# Substitutions in a minibinder against a PIN domain-containing protein

The target was a PIN domain-containing protein from the TACK group.

Target sequence: MPKITFIDSNVFIYVMLKDPSYGHVALDILTRFERGEEVGIISTLVLSQVFAHLARKKKWSAMDKFFEYIEGIPIRVIETTLKDFRRAKELKKKLNLPWRLWDDLIIVSQMERLNIKKIYSNDVDFDAISDVERVFR

Starting binder: MDEEDRAFNREMRERLARGEKVSFLYMLMEAYDADDPDPSGMSPEEREAPRAFYRYFRKQVRELIAEQ

However believable they seem, the structures and binding effects described here were computed, not measured.

## Helix 2 and the target's Met16 and Lys18

The first mutant paired L28G with D35E, and the predicted effect was strongly negative. Binder Leu28 had rested against target Met16, Phe66 and Tyr69, while the loop residue Asp35 hydrogen-bonded to target Trp60 and Ser61. The mutant could not be placed reliably on the target. Glycine removes a hydrophobic side chain and glutamate lengthens a polar one, so either could have been responsible.

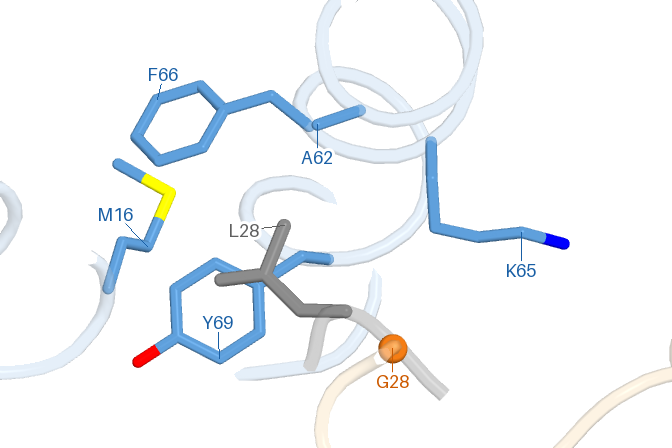
L28G overlaid on the earlier pose near target Met16, Phe66 and Tyr69, with the old side chain gray, the new one orange and target residues blue. Dashes in these pictures mark polar contacts in a single prediction; the text goes by what most predictions agree on, which may be fewer bonds.

P50V, in helix 3, had a positive predicted effect and became the running best. The contacts did not explain why: valine only grazed target Lys18, which proline had leaned on, and binder Asp36 lost its salt bridge to target Lys59. Removing a proline may simply have suited the helix.

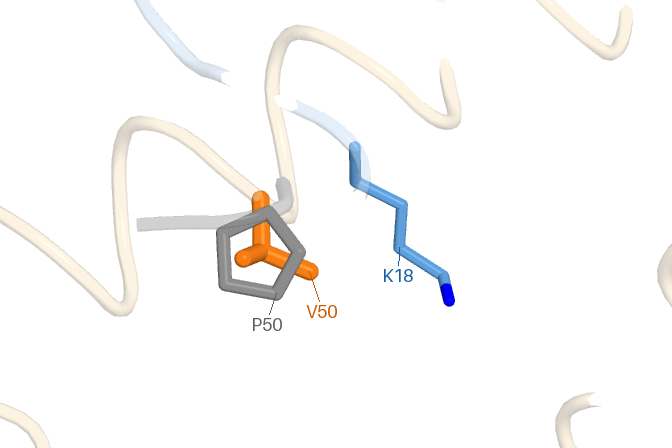
P50V beside target Lys18.

For L25Y, the predicted effect was strongly negative. Binder Leu25 had contacted target Leu30 and Tyr69, with a backbone hydrogen bond to Glu34. Tyrosine kept the packing and reached target Val15 and the Phe12 backbone, but lost the Glu34 bond. The larger ring probably fitted poorly despite its new partners.

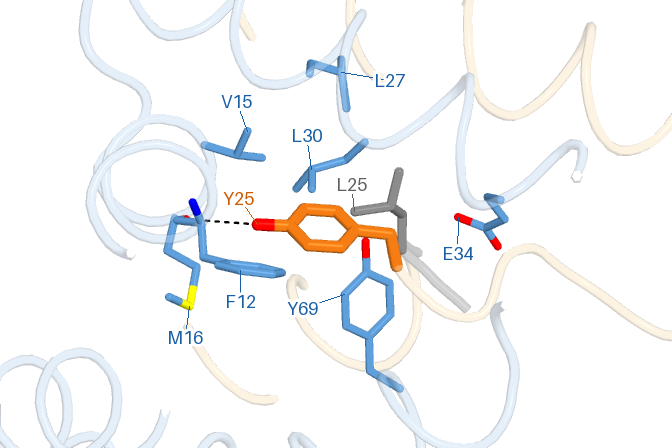
L25Y among target Phe12, Val15, Leu30, Glu34 and Tyr69.

Combining Y32F, D35P and Y56A also gave a strongly negative predicted effect. Phe32 retained much of the tyrosine's packing, including target Met16 and Leu54. Pro35, however, lost the aspartate's hydrogen bonds to target Lys59, Trp60 and Ser61, and Ala56 barely reached target His24 and Leu27. The loop's lost bonds were a plausible cause, though no substitution was isolated.

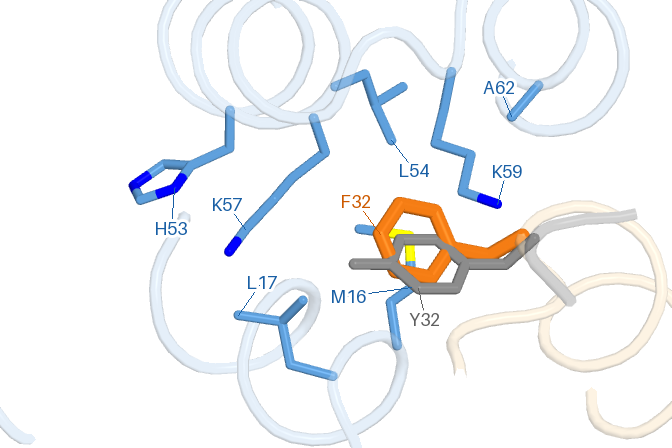
Y32F near target Met16, Leu17, Leu54 and Lys59.

The predicted effect of L25F with V50A was strongly negative. Binder position 50 still only brushed target Lys18, whereas Phe25 gave up target Tyr69 and the backbone bond to Glu34, lying against Leu27, Leu30 and Glu34 instead. Together with L25Y, this suggested that aromatic rings were too bulky here, although V50A may have contributed.

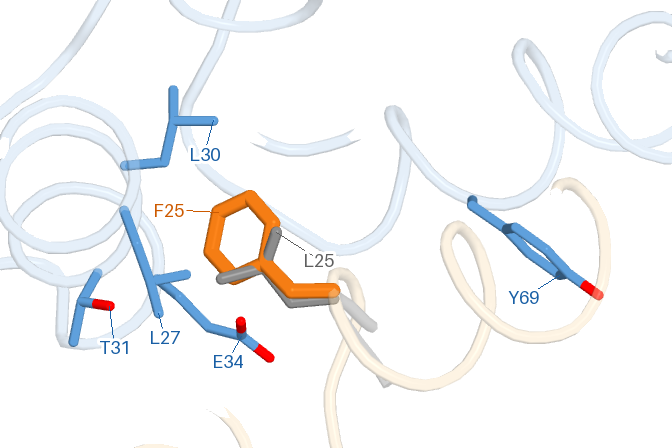
L25F near target Leu27, Leu30, Glu34 and Tyr69.

## The loop and the helix 3 face

D35L and L64F together had a strongly negative predicted effect, leaving no dependable binding pose. Leucine could not reproduce the side-chain hydrogen bonding of binder Asp35, and phenylalanine added bulk where binder Leu64 had met target Thr31 and Glu34. Their separate costs remained unknown.

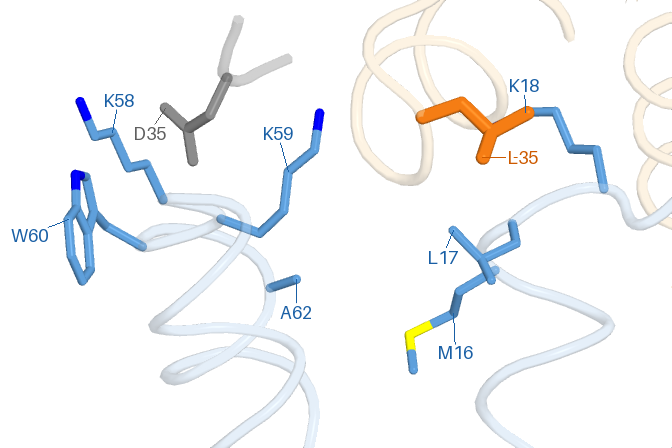
D35L superimposed on the earlier pose near target Lys59 and Trp60.

A mutant carrying S23E, A31I and Y54R produced a strongly negative predicted effect. Glu23 lost the serine's hydrogen bond to target Glu34, perhaps through charge repulsion. Ile31 contacted target Met16, Ala62 and Lys65, where alanine had met Ser61 and Lys65. Arg54 replaced a hydrogen bond to target Lys18 with a nearby like charge. The blame could not be divided.

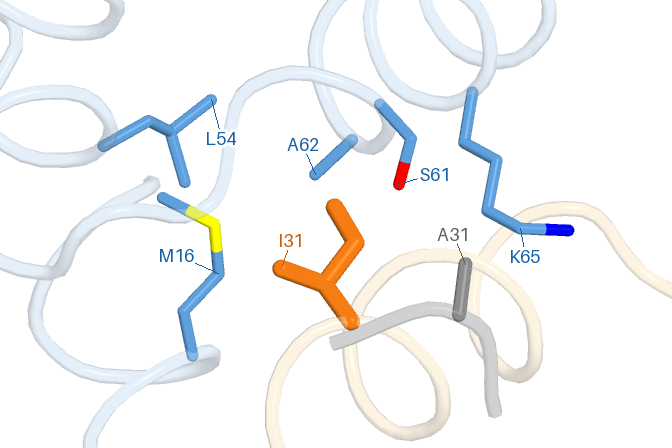
A31I near target Met16, Ser61, Ala62 and Lys65.

With Y54D and Q60K, the predicted effect was positive, and both entered the running best. Asp54 turned the tyrosine's hydrogen bond with target Lys18 into a salt bridge. Lys60 kept the glutamine's contact with target Leu27 and paired with Asp28, despite sitting near Arg35. Charge pairing may have helped, but neither substitution was tested alone.

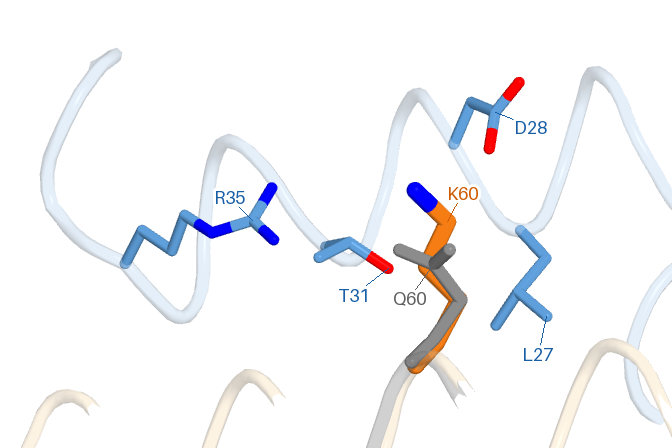
Q60K beside target Leu27, Asp28 and Arg35.

## Around the target's Tyr69, Glu34 and His24

L28V, A31T and A52L came out strongly negative in predicted effect. Of the leucine's target partners, Met16, Lys65, Phe66 and Tyr69, the shorter Val28 reached only Met16. Thr31 traded target Lys65 for Ala62, and Leu52 made no lasting contact. Underfilling the hydrophobic patch seemed a likely cause, though valine and threonine also favor helices less than the residues they replaced.

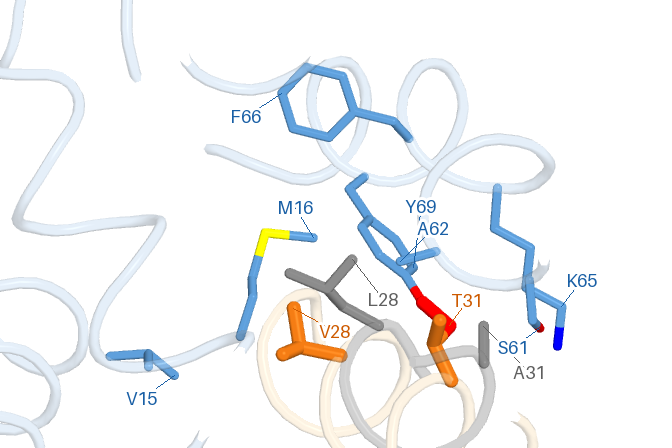
L28V and A31T facing target Met16, Ser61, Phe66 and Tyr69.

On its own, S23N had a negative predicted effect. Asparagine hydrogen-bonded to target Glu34, which the serine now scarcely touched, but binder Phe24 lost its backbone bond to Glu34 and its packing against target Glu34 and Ile73. The new bond apparently came at the expense of a more useful neighbor.

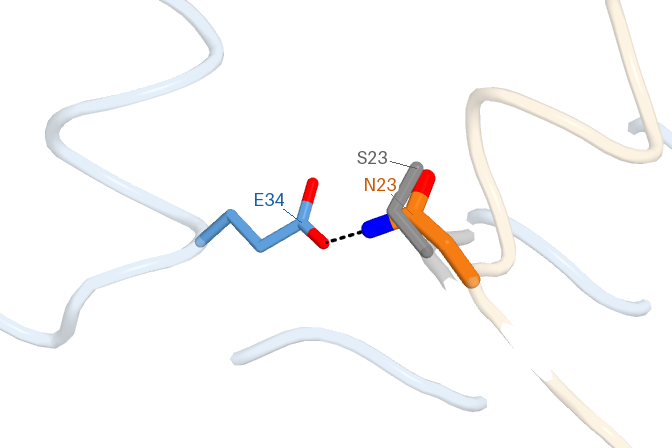
S23N next to target Glu34.

Y56D was roughly neutral in predicted effect and was not kept. Aspartate still contacted target His24 and Leu27 and gained a hydrogen bond to His24, while the tyrosine's bond to target Asp28 gave way to a like-charge approach. Gain and loss may have cancelled.

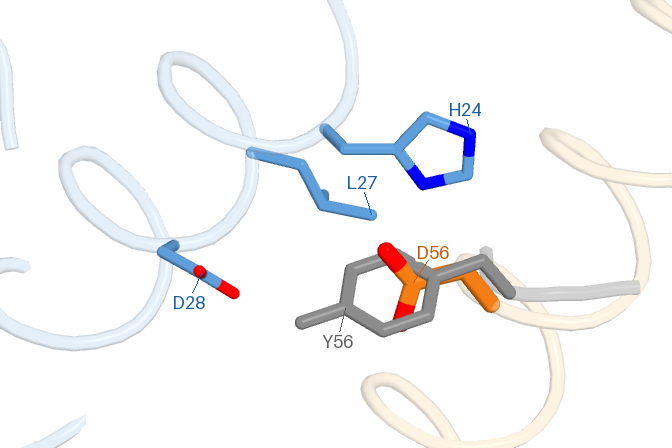
Y56D near target His24, Leu27 and Asp28.

The predicted effect of F24H, A52D and D54R was positive, making this mutant the running best. Binder His24 preserved the phenylalanine's contacts with target Glu34, Tyr69, Gly72 and Ile73, and added a hydrogen bond to the Gly72 backbone. Asp52, like alanine, only skimmed target His24. Arg54 exchanged the salt bridge with target Lys18 for a like-charge contact, so that bridge was evidently dispensable. The histidine's new bond was an appealing explanation, but was never isolated.

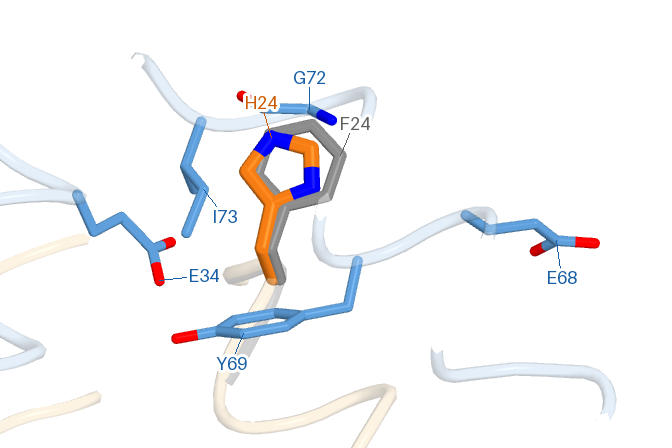
F24H among target Glu34, Tyr69, Gly72 and Ile73.

Y56L made essentially no predicted difference, so tyrosine stayed. Leucine covered target His24 and Leu27 without hydrogen-bonding to Asp28. As with Y56D, this implied that neither the ring nor that bond was essential.

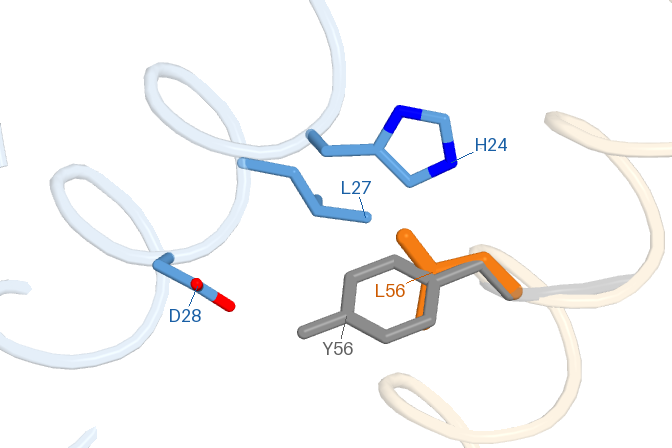
Y56L near target His24, Leu27 and Asp28.

For L28M, A31T and A34Y, the predicted effect was negative. Met28 matched the leucine's contacts with target Met16, Phe66 and Tyr69, but Thr31 lost target Ser61 and hardly touched Lys65. Tyr34 merely grazed target Lys18, as alanine had Ser61, and binder Asp36 lost its backbone bond to target Lys59. The end of helix 2 may have sat less snugly.

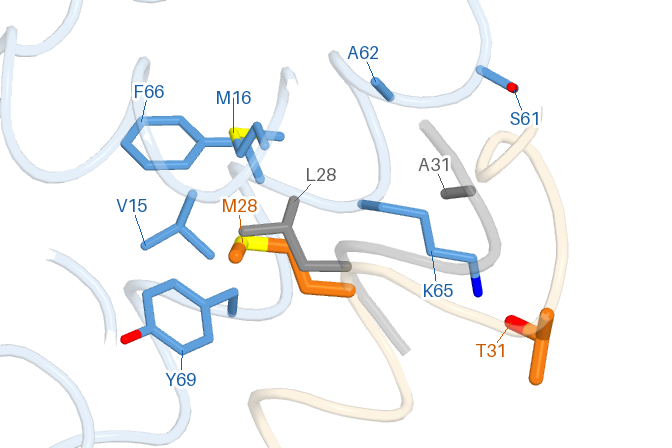
L28M and A31T facing target Met16, Lys65, Phe66 and Tyr69.

## The polar edges of the interface

E63L had a neutral predicted effect and was not carried forward. The glutamate's salt bridge to target Arg35 was replaced by packing from binder Leu63 and Leu64. Arginine's long side chain offers nonpolar surface as well as charge, which may have allowed the trade.

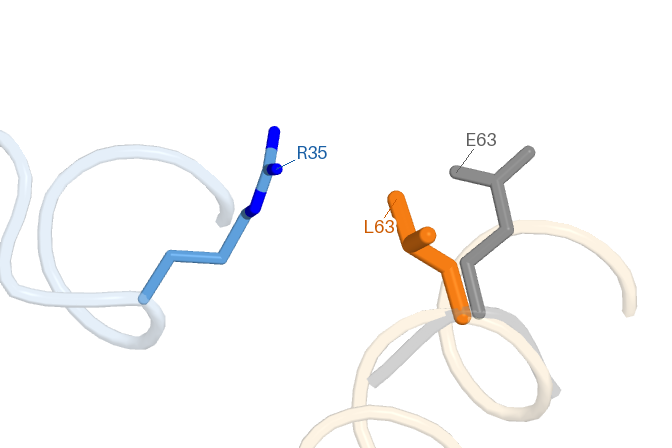
E63L beside target Arg35.

The predicted effect of K60R was negligible, and lysine remained. Arginine kept the contact with target Leu27 and the salt bridge to Asp28 while avoiding the close approach to Arg35. Either long, positive side chain seemed adequate.

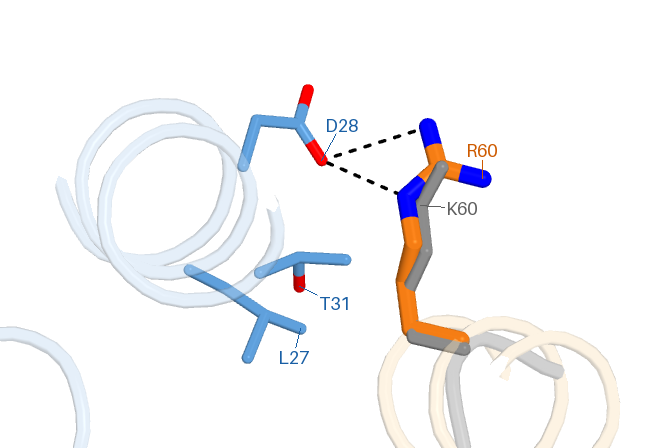
K60R near target Leu27, Asp28 and Thr31.

Together, S23N, L28M and R54W gave a strongly negative predicted effect. Asn23 again bonded to target Glu34 while its neighbor, now binder His24, lost its hydrogen bonds to target Glu34 and Gly72. Met28 shifted from target Tyr69 toward Ala62 and Lys65, and Trp54 lay against target Lys18 without the arginine's like charge. The disruption echoed S23N alone, although the other substitutions could have deepened it.

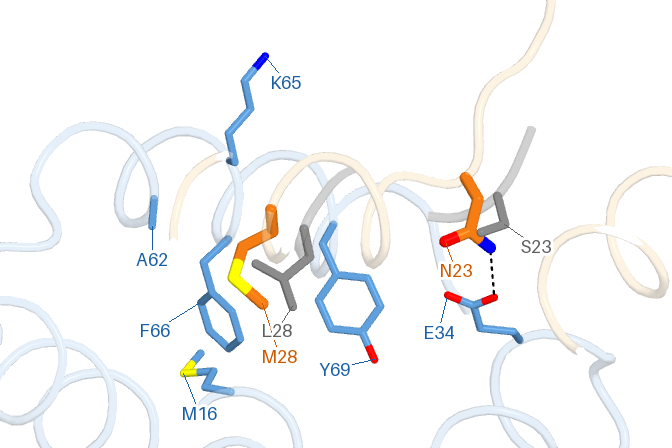
L28M and S23N with target Met16, Glu34, Phe66 and Tyr69.

D36S was about neutral in predicted effect and left the running best unchanged. Serine hydrogen-bonded to target Lys59, as the aspartate's backbone had, suggesting that this position needed no negative charge.

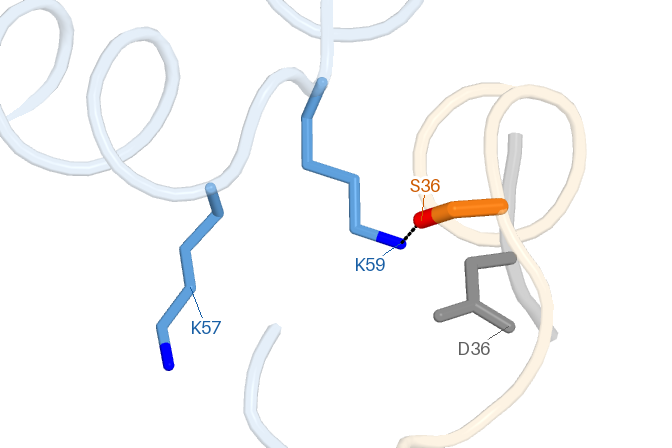
D36S near target Lys57 and Lys59.

## The interface as a whole

The overall best design carried F24H, P50V, A52D, Y54R and Q60K relative to the start. Its interface was modelled with confidence, and the combined predicted effect was strongly positive.

Final binder: MDEEDRAFNREMRERLARGEKVSHLYMLMEAYDADDPDPSGMSPEEREAVRDFRRYFRKKVRELIAEQ

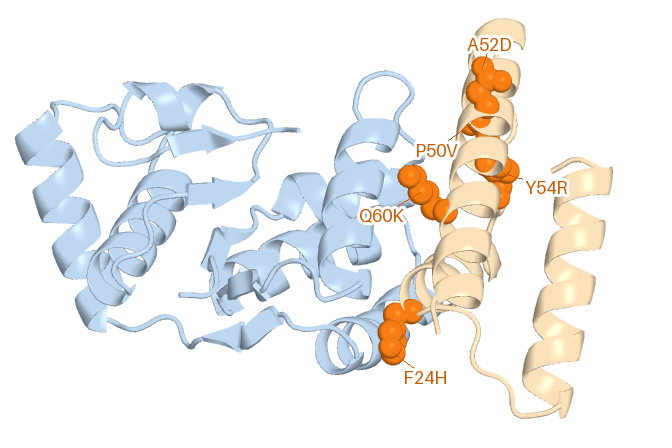
The final complex, with the target pale blue, the binder pale orange and side chains that differ from the start as orange spheres.

The predictions favored a closely fitted helix 2: leucine at binder position 25 against target Leu30 and Tyr69, leucine at 28 against Met16, Phe66 and Tyr69, and a small alanine at 31. Binder position 24 suited a ring against target Tyr69 and Ile73, with histidine also able to bond to Gly72. Asp35 appeared to anchor the loop at target Trp60. Much of this evidence came from combined substitutions. Binder Met29, Phe53 and Phe57 also supplied hydrophobic packing, but were never varied.

Along helix 3, the predictions favored valine over proline at 50 and accepted lysine or arginine at 60, opposite target Asp28. Binder positions 36, 56 and 63 were tolerant, and both charges appeared at 54 in improved designs. The predictions argued against aromatics at 25, shorter side chains at 28, replacing Asp35, and asparagine at 23, whose extra hydrogen bond came with lost contacts next door.